Redesigning a nanobody against a UPF0033 domain-containing protein

The target was a UPF0033 domain-containing protein: MKTVELDATGLKCPLPVLKARKALKGLAPGDRLDIRATDPGSPADIRAFCETFGHSLEASEPESGVFLFQILKG

The starting nanobody, numbered sequentially along its chain: EVQLVESGGGLVQPGGSLRLSCAASGYVEGIVGVGWYRQAPGKGREFVAAIILGELEKYADSVKGRFTISRDNSKNTVYLQMNSLRAEDTAVYYCAAINEDDLDKYYWGQGTQVTVSS

Computed backbone of the complex, before any changes:
């Protein structure tokens, strides 16, 4: 199992999703991507992305205004 | 090296409809996002709608339920169907695209004017 971290803080839609997709292309099923973002639209965008493309998602807000998306490649 | 050409703008009455087209040419295989922005006089450019990764549709809250984005891959064309138009929809509408080669660069069309007036 491999975990990659990605900082997408400060980026606006659609960049967090596009960068997540790019990072996931380099991973194998069962690998993880941890991505941080600050765009208020990111939780909905990342969830829709994961649902559409078959990834598992655990989302949290460890700091006010900073989202963490833990994505398991499906 | 993506070229975008918008069409379909015009003058329409409140409550009316228009359909905008955005034809893409050049290196279209790398496009990962395509959509529409608009700019009213004296305002900044604002997001309207997009198709992301060919599957994900996103709309600004101000147009949800009234505007529909769609595409025709055989023509490399994206459409914006605008229904129930209001005066506040008056703007220059721009097609924009992002290529996977450089996610920090938007390609823009030259814009098409939409005017909603009684």
């Amino acid at each position: 199992m491999k975990t990659v971290e990605l900082d997408a803080t400060g980026l606006k839609c659609p960049l967090p999703v596009l960068k997540a997709r790019k990072a996931l292309k380099g991973l194998a099923p069962g690998d993880r991507l941890d991505i941080r973002a600050t765009d208020p639209g990111s939780p909905a965008d990342i969830r829709a992305f994961c649902e559409t493309f078959g990834h598992s998602l655990e989302a949290s807000e460890p700091e006010s205004g900073v989202f963490l998306f833990q994505i398991l490649k499906g | 090296e993506v070229q975008l050409v918008e069409s379909g703008g015009g003058l329409v009455q409140p409550g009316g409809s228009l359909r905008l087209s955005c034809a893409a040419s050049g290196y279209v295989e790398g496009i990962v996002g395509v959509g529409w922005y608009r700019q009213a006089p004296g305002k900044g450019r604002e997001f309207v709608a997009a198709i992301i990764l060919g599957e994900l549709e996103k709309y600004a809250d101000s147009v949800k339920g009234r505007f529909t984005i769609s595409r025709d891959n055989s023509k490399n064309t994206v459409y914006l169907q605008m229904n129930s138009l209001r005066a506040e929809d008056t703007a220059v509408y721009y097609c924009a695209a992002i290529n996977e080669d450089d996610l920090d660069k938007y390609y823009w069309g030259q814009g098409t004017q939409v005017t909603v007036s009684s």

Nothing was tested in the lab, so all structures and effects on binding are computed predictions.

The first variant put L53S, L56I, I98V and L103I into the starting nanobody. In CDR2, L53 had rested against target L18, R21, F49 and F53, and L56 against target F49, T52 and F53. In CDR3, I98 had touched target P14 and L18, and L103 target L18, K19 and K22. The calculation strongly disfavored the set, so the start remained the working design. No reliable pose emerged, though a small, polar serine would plausibly cover the target's phenylalanines poorly.

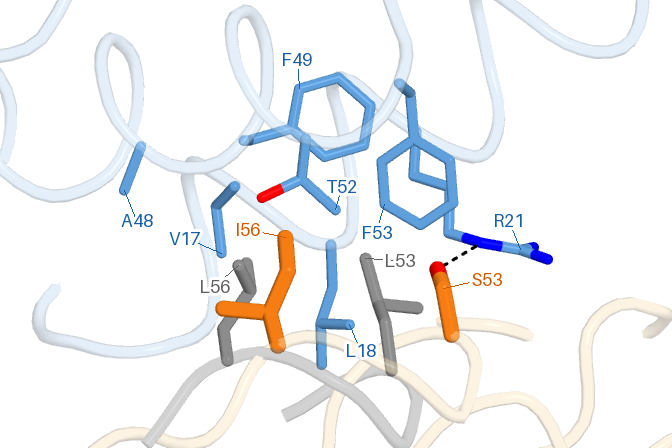
L56I and L53S near target L18, F49 and F53, with old side chains in gray, new ones in orange and target residues in blue. Throughout, dashed lines are the polar contacts of just the one model drawn; the discussion ignores those that don't recur across predictions.

Next came V32Q, L53W, E55T and L56I. Besides the two CDR2 leucines, these replaced V32 in CDR1, which had touched target L18, and E55, which had leaned on target F53. This variant was disfavored. It could not be placed with confidence, leaving the cause unclear.

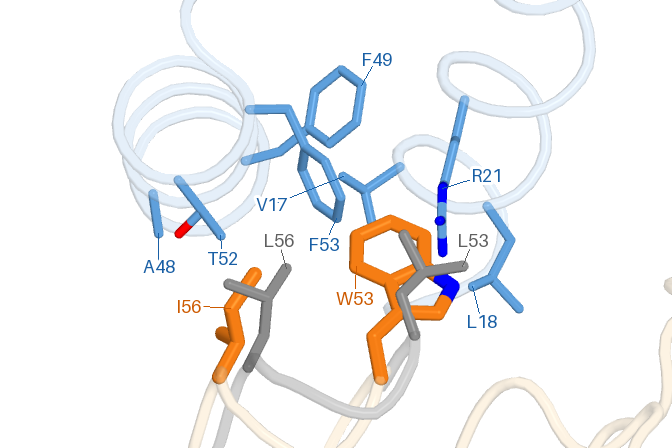
L53W and L56I beside target L18, R21, F49 and F53.

The third variant carried K58Y, I98E, L103W and D104W. K58 had touched target C13 and formed a salt bridge with target D45, I98 and L103 had shared target L18, and D104 had grazed target K19. The calculation came out heavily against it. The pose was uncertain, but tyrosine cannot make that salt bridge, and glutamate may have suited nonpolar target P14 and L18 poorly.

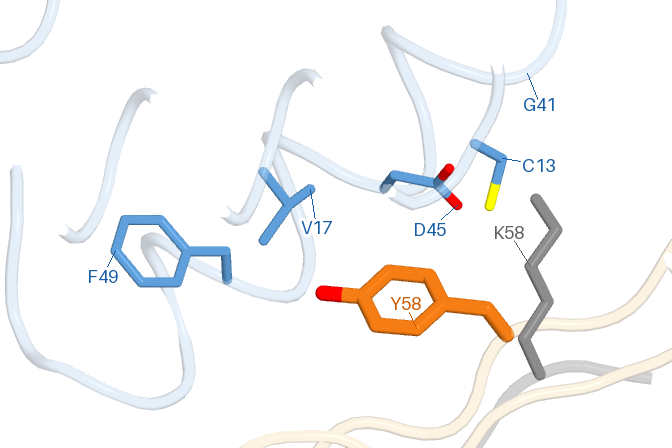
K58Y with target C13, G41 and D45.

L53F, I98Y, L103E and D104N again replaced three residues in contact with target L18, plus the aspartate near target K19. The result was disfavored, and no dependable pose was found. Changing so many side chains around one target leucine may have spoiled their fit.

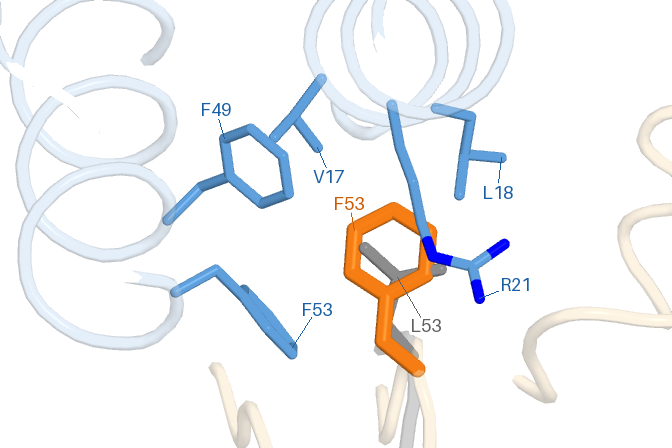
L53F among target L18, R21, F49 and F53.

Another variant combined L56M, at the contact with target F49, T52 and F53, with I98V, L103F and D104Y, where CDR3 met target P14, L18, K19 and K22. The calculation disfavored it. The three nonpolar positions stayed nonpolar, hinting that this alone was not enough, but the pose was too uncertain to say more.

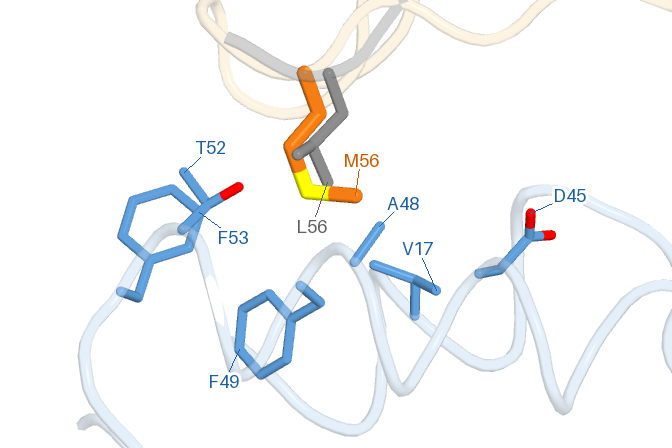
L56M beside target F49, T52 and F53.

V32L and I52F enlarged two residues that had touched target L18, with I52 in CDR2 also meeting target P14. The pair was disfavored. L32 still reached target L18, but F52 lay on target P14 and V17, and the binder's L56 lost touch with target F53. The extra bulk may have nudged CDR2 out of position.

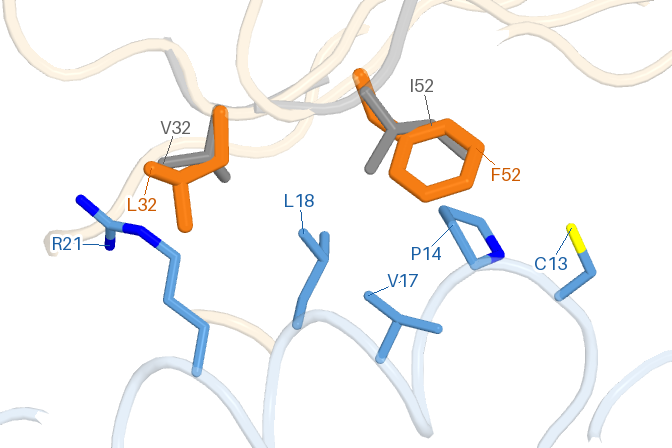
I52F and V32L near target P14, V17 and L18.

I52L and L103R followed, altering the isoleucine on target P14 and L18 and the leucine on target L18, K19 and K22. This combination was strongly disfavored by the calculation. There was no trustworthy pose to inspect, though an arginine beside two target lysines could have been repelled.

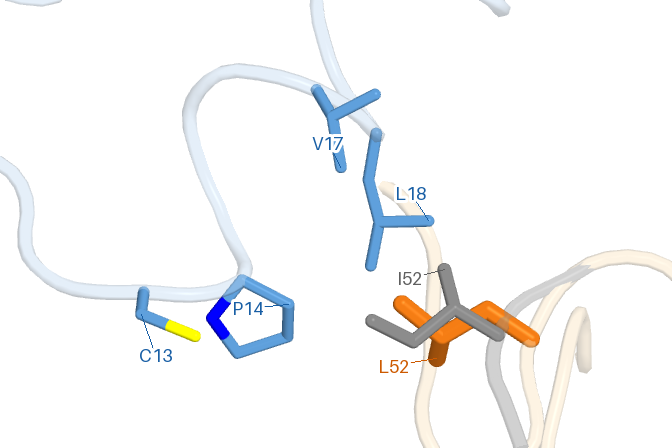
I52L with target C13, P14, V17 and L18.

The next variant made L53W, L56Y, K58M and I98R. The leucines had covered target F49 and F53, K58 had paired with target D45, and I98 had sat on target P14 and L18. The calculation was essentially indifferent, and the working design stayed as it was.

The contacts, however, were rearranged. W53 hydrogen-bonded to the backbone of target L18 and lay along target R21, K22 and K25. Y56 hydrogen-bonded to the backbone of target F49 and added target V17 to its neighbors. M58 touched target P14, V17 and D45, and R98 target L15 and L18. Elsewhere, binder F47 reached target P14, E55 formed a salt bridge with target R21, and E100 gained a backbone hydrogen bond with target K22, while V32 left target L18. The gains apparently offset the losses, including the salt bridge to target D45.

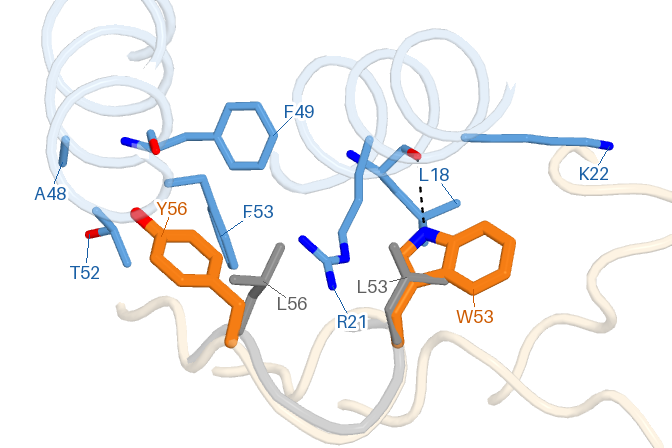
L56Y and L53W near target L18, R21, K22 and F49, with the old binder laid onto the new pose.

L56M and L103D replaced one leucine on target F49, T52 and F53 and another on target L18, K19 and K22. The calculation disfavored them. M56 touched target A48 and F49, while D103 kept only target K19, forming a salt bridge with it. That charge pair probably did not repay the lost packing.

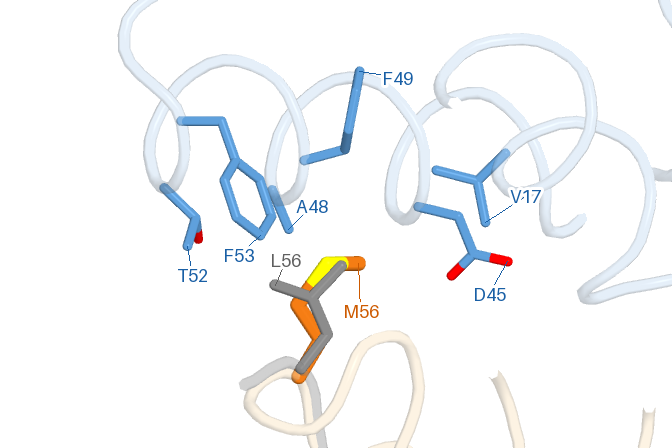
L56M near target A48, F49, T52 and F53.

G33Y and V34I changed two CDR1 residues that had made no lasting contact with the target. The calculation strongly favored this variant, and it became the working design. Y33 now lay against target P14, while I34 made no consistent contact. Aromatic rings pack well on proline, so filling the space left by glycine is a likely explanation, although I34 may have helped by supporting the loop.

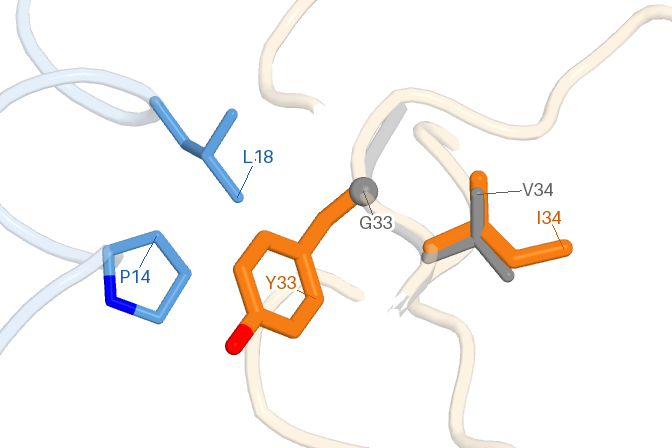
G33Y and V34I with target P14 and L18.

On that background came L56F and L103I. L56 had by now settled on target A48, F49 and T52, and L103 on target L18 and K19. The pair was strongly disfavored. F56 lost target T52 and I103 kept both partners, a small difference that does not explain so large an effect.

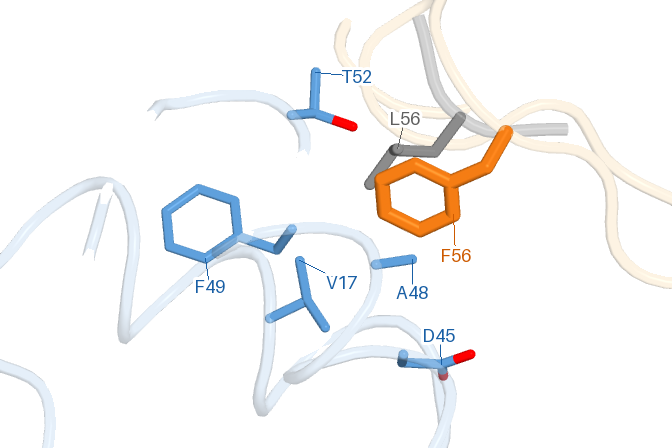
L56F beside target A48, F49 and T52.

V32I added a carbon to a residue on target L18, and I98V removed one from a residue on target P14 and L18. Together they were disfavored by the calculation. Both still touched target L18, but V98 no longer reached target P14, suggesting that valine was too short to span the two.

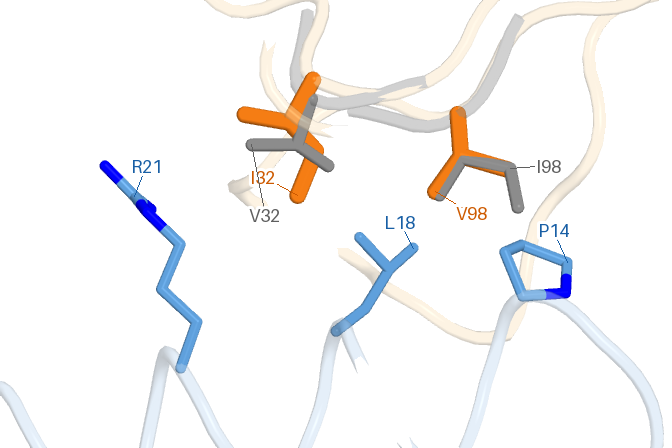
V32I and I98V near target P14 and L18.

L53I and L103Y swapped the leucine on target L18, R21, F49 and F53 and the one on target L18 and K19. The calculation disfavored this by a wide margin. I53 kept the same partners and Y103 even added target K22, so the contacts offer no clear reason.

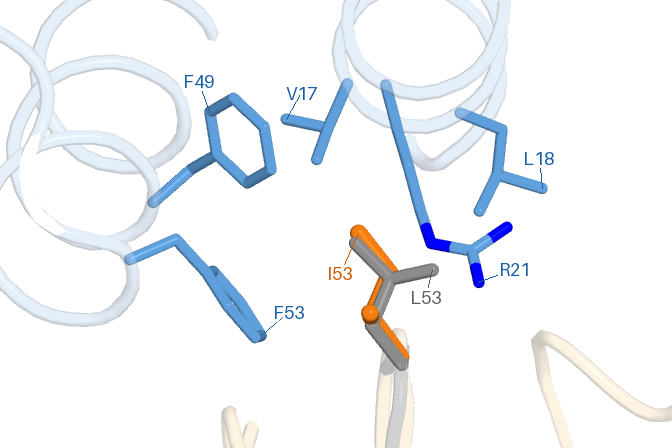
L53I among target L18, R21, F49 and F53.

E55A, E57L, N99D and Y106W came next. In CDR2, E55 had touched target T52 and F53, and in CDR3, Y106 had brushed target C13 and P14. Neither E57 nor N99 had a regular partner on the target. This variant was favored, and all four mutations entered the working design. W106 packed against target P14, A55 only skimmed target T52 and F53, and L57 and D99 still had no lasting contact. The larger ring on the proline may have helped, as might removing a glutamate from beside a phenylalanine, but neither was tested alone.

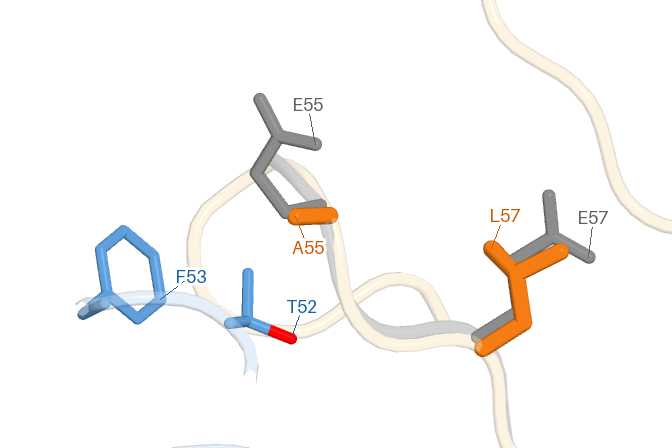
E55A and E57L with target T52 and F53.

V32K, Y33L, I52K and I98F then altered the cluster around target P14 and L18. V32 had touched the leucine, Y33 the proline and I98 both, with I52 only lightly in contact. The set was strongly disfavored and gave no reliable pose. Bringing two lysines to a nonpolar patch while removing the Y33 ring is a plausible cause.

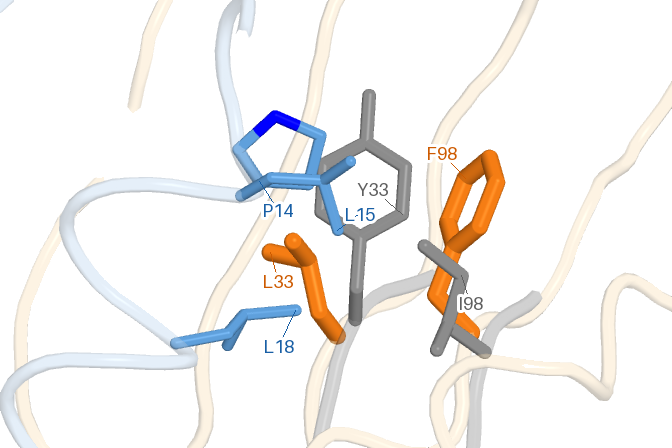
I98F and Y33L near target P14, L15 and L18, with the variant laid onto the earlier design's pose.

Another variant carried I52Y, L56V, K58Y and I98M. I52 had grazed target C13, P14, V17 and L18, L56 had covered target A48, F49 and T52, K58 had paired with target D45, and I98 had spanned target P14 and L18. The calculation strongly disfavored it. With the pose uncertain, crowding by two tyrosines and an uncompensated loss of the salt bridge are only possibilities.

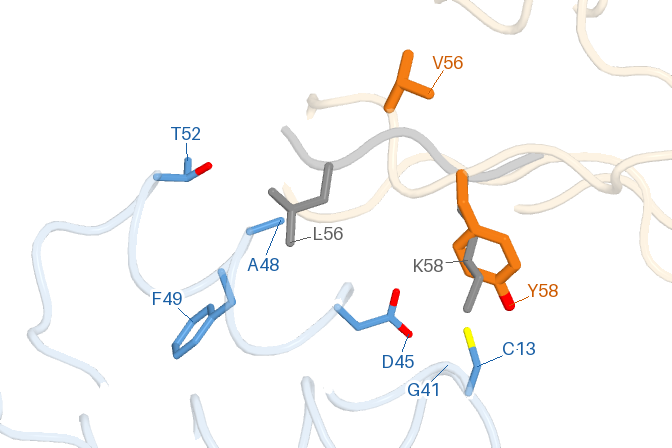
K58Y and L56V near target C13, D45 and F49, with the variant laid onto the earlier design's pose.

The best design overall carried G33Y, V34I, E55A, E57L, N99D and Y106W. It was strongly favored over the start, and its interface was predicted with confidence.

Its sequence: EVQLVESGGGLVQPGGSLRLSCAASGYVEGIVYIGWYRQAPGKGREFVAAIILGALLKYADSVKGRFTISRDNSKNTVYLQMNSLRAEDTAVYYCAAIDEDDLDKWYWGQGTQVTVSS

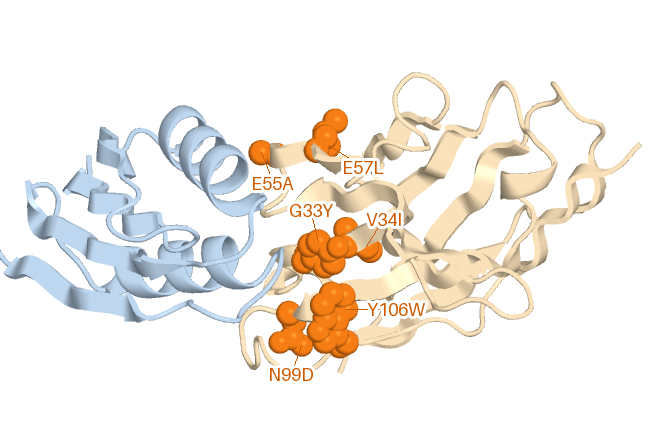
The final complex, with the target in pale blue, the binder in pale orange and side chains that differ from the start as orange spheres.

For this target, the predictions favor a binder that surrounds target P14 and L18 with well-fitted nonpolar side chains. Aromatic Y33 and W106 sit on the proline, though each arrived with other mutations. V32, L53 and L103 meet the leucine, and I98 spans both. L53 also reaches target F49 and F53, and L56 covers target A48, F49 and T52. Complementary charges complete the site, with K58 paired to target D45 and E100 to target K25.

The predictions argue against putting charges in place of that packing or casually reshaping it. Every variant that changed binder V32, I52 or L103 was disfavored, even with conservative swaps, although none was changed alone. Replacing L53, L56, K58 and I98 at best broke even, when new contacts formed. What the predictions favor is keeping those residues and adding aromatic rings where the binder had made little or no contact with target P14.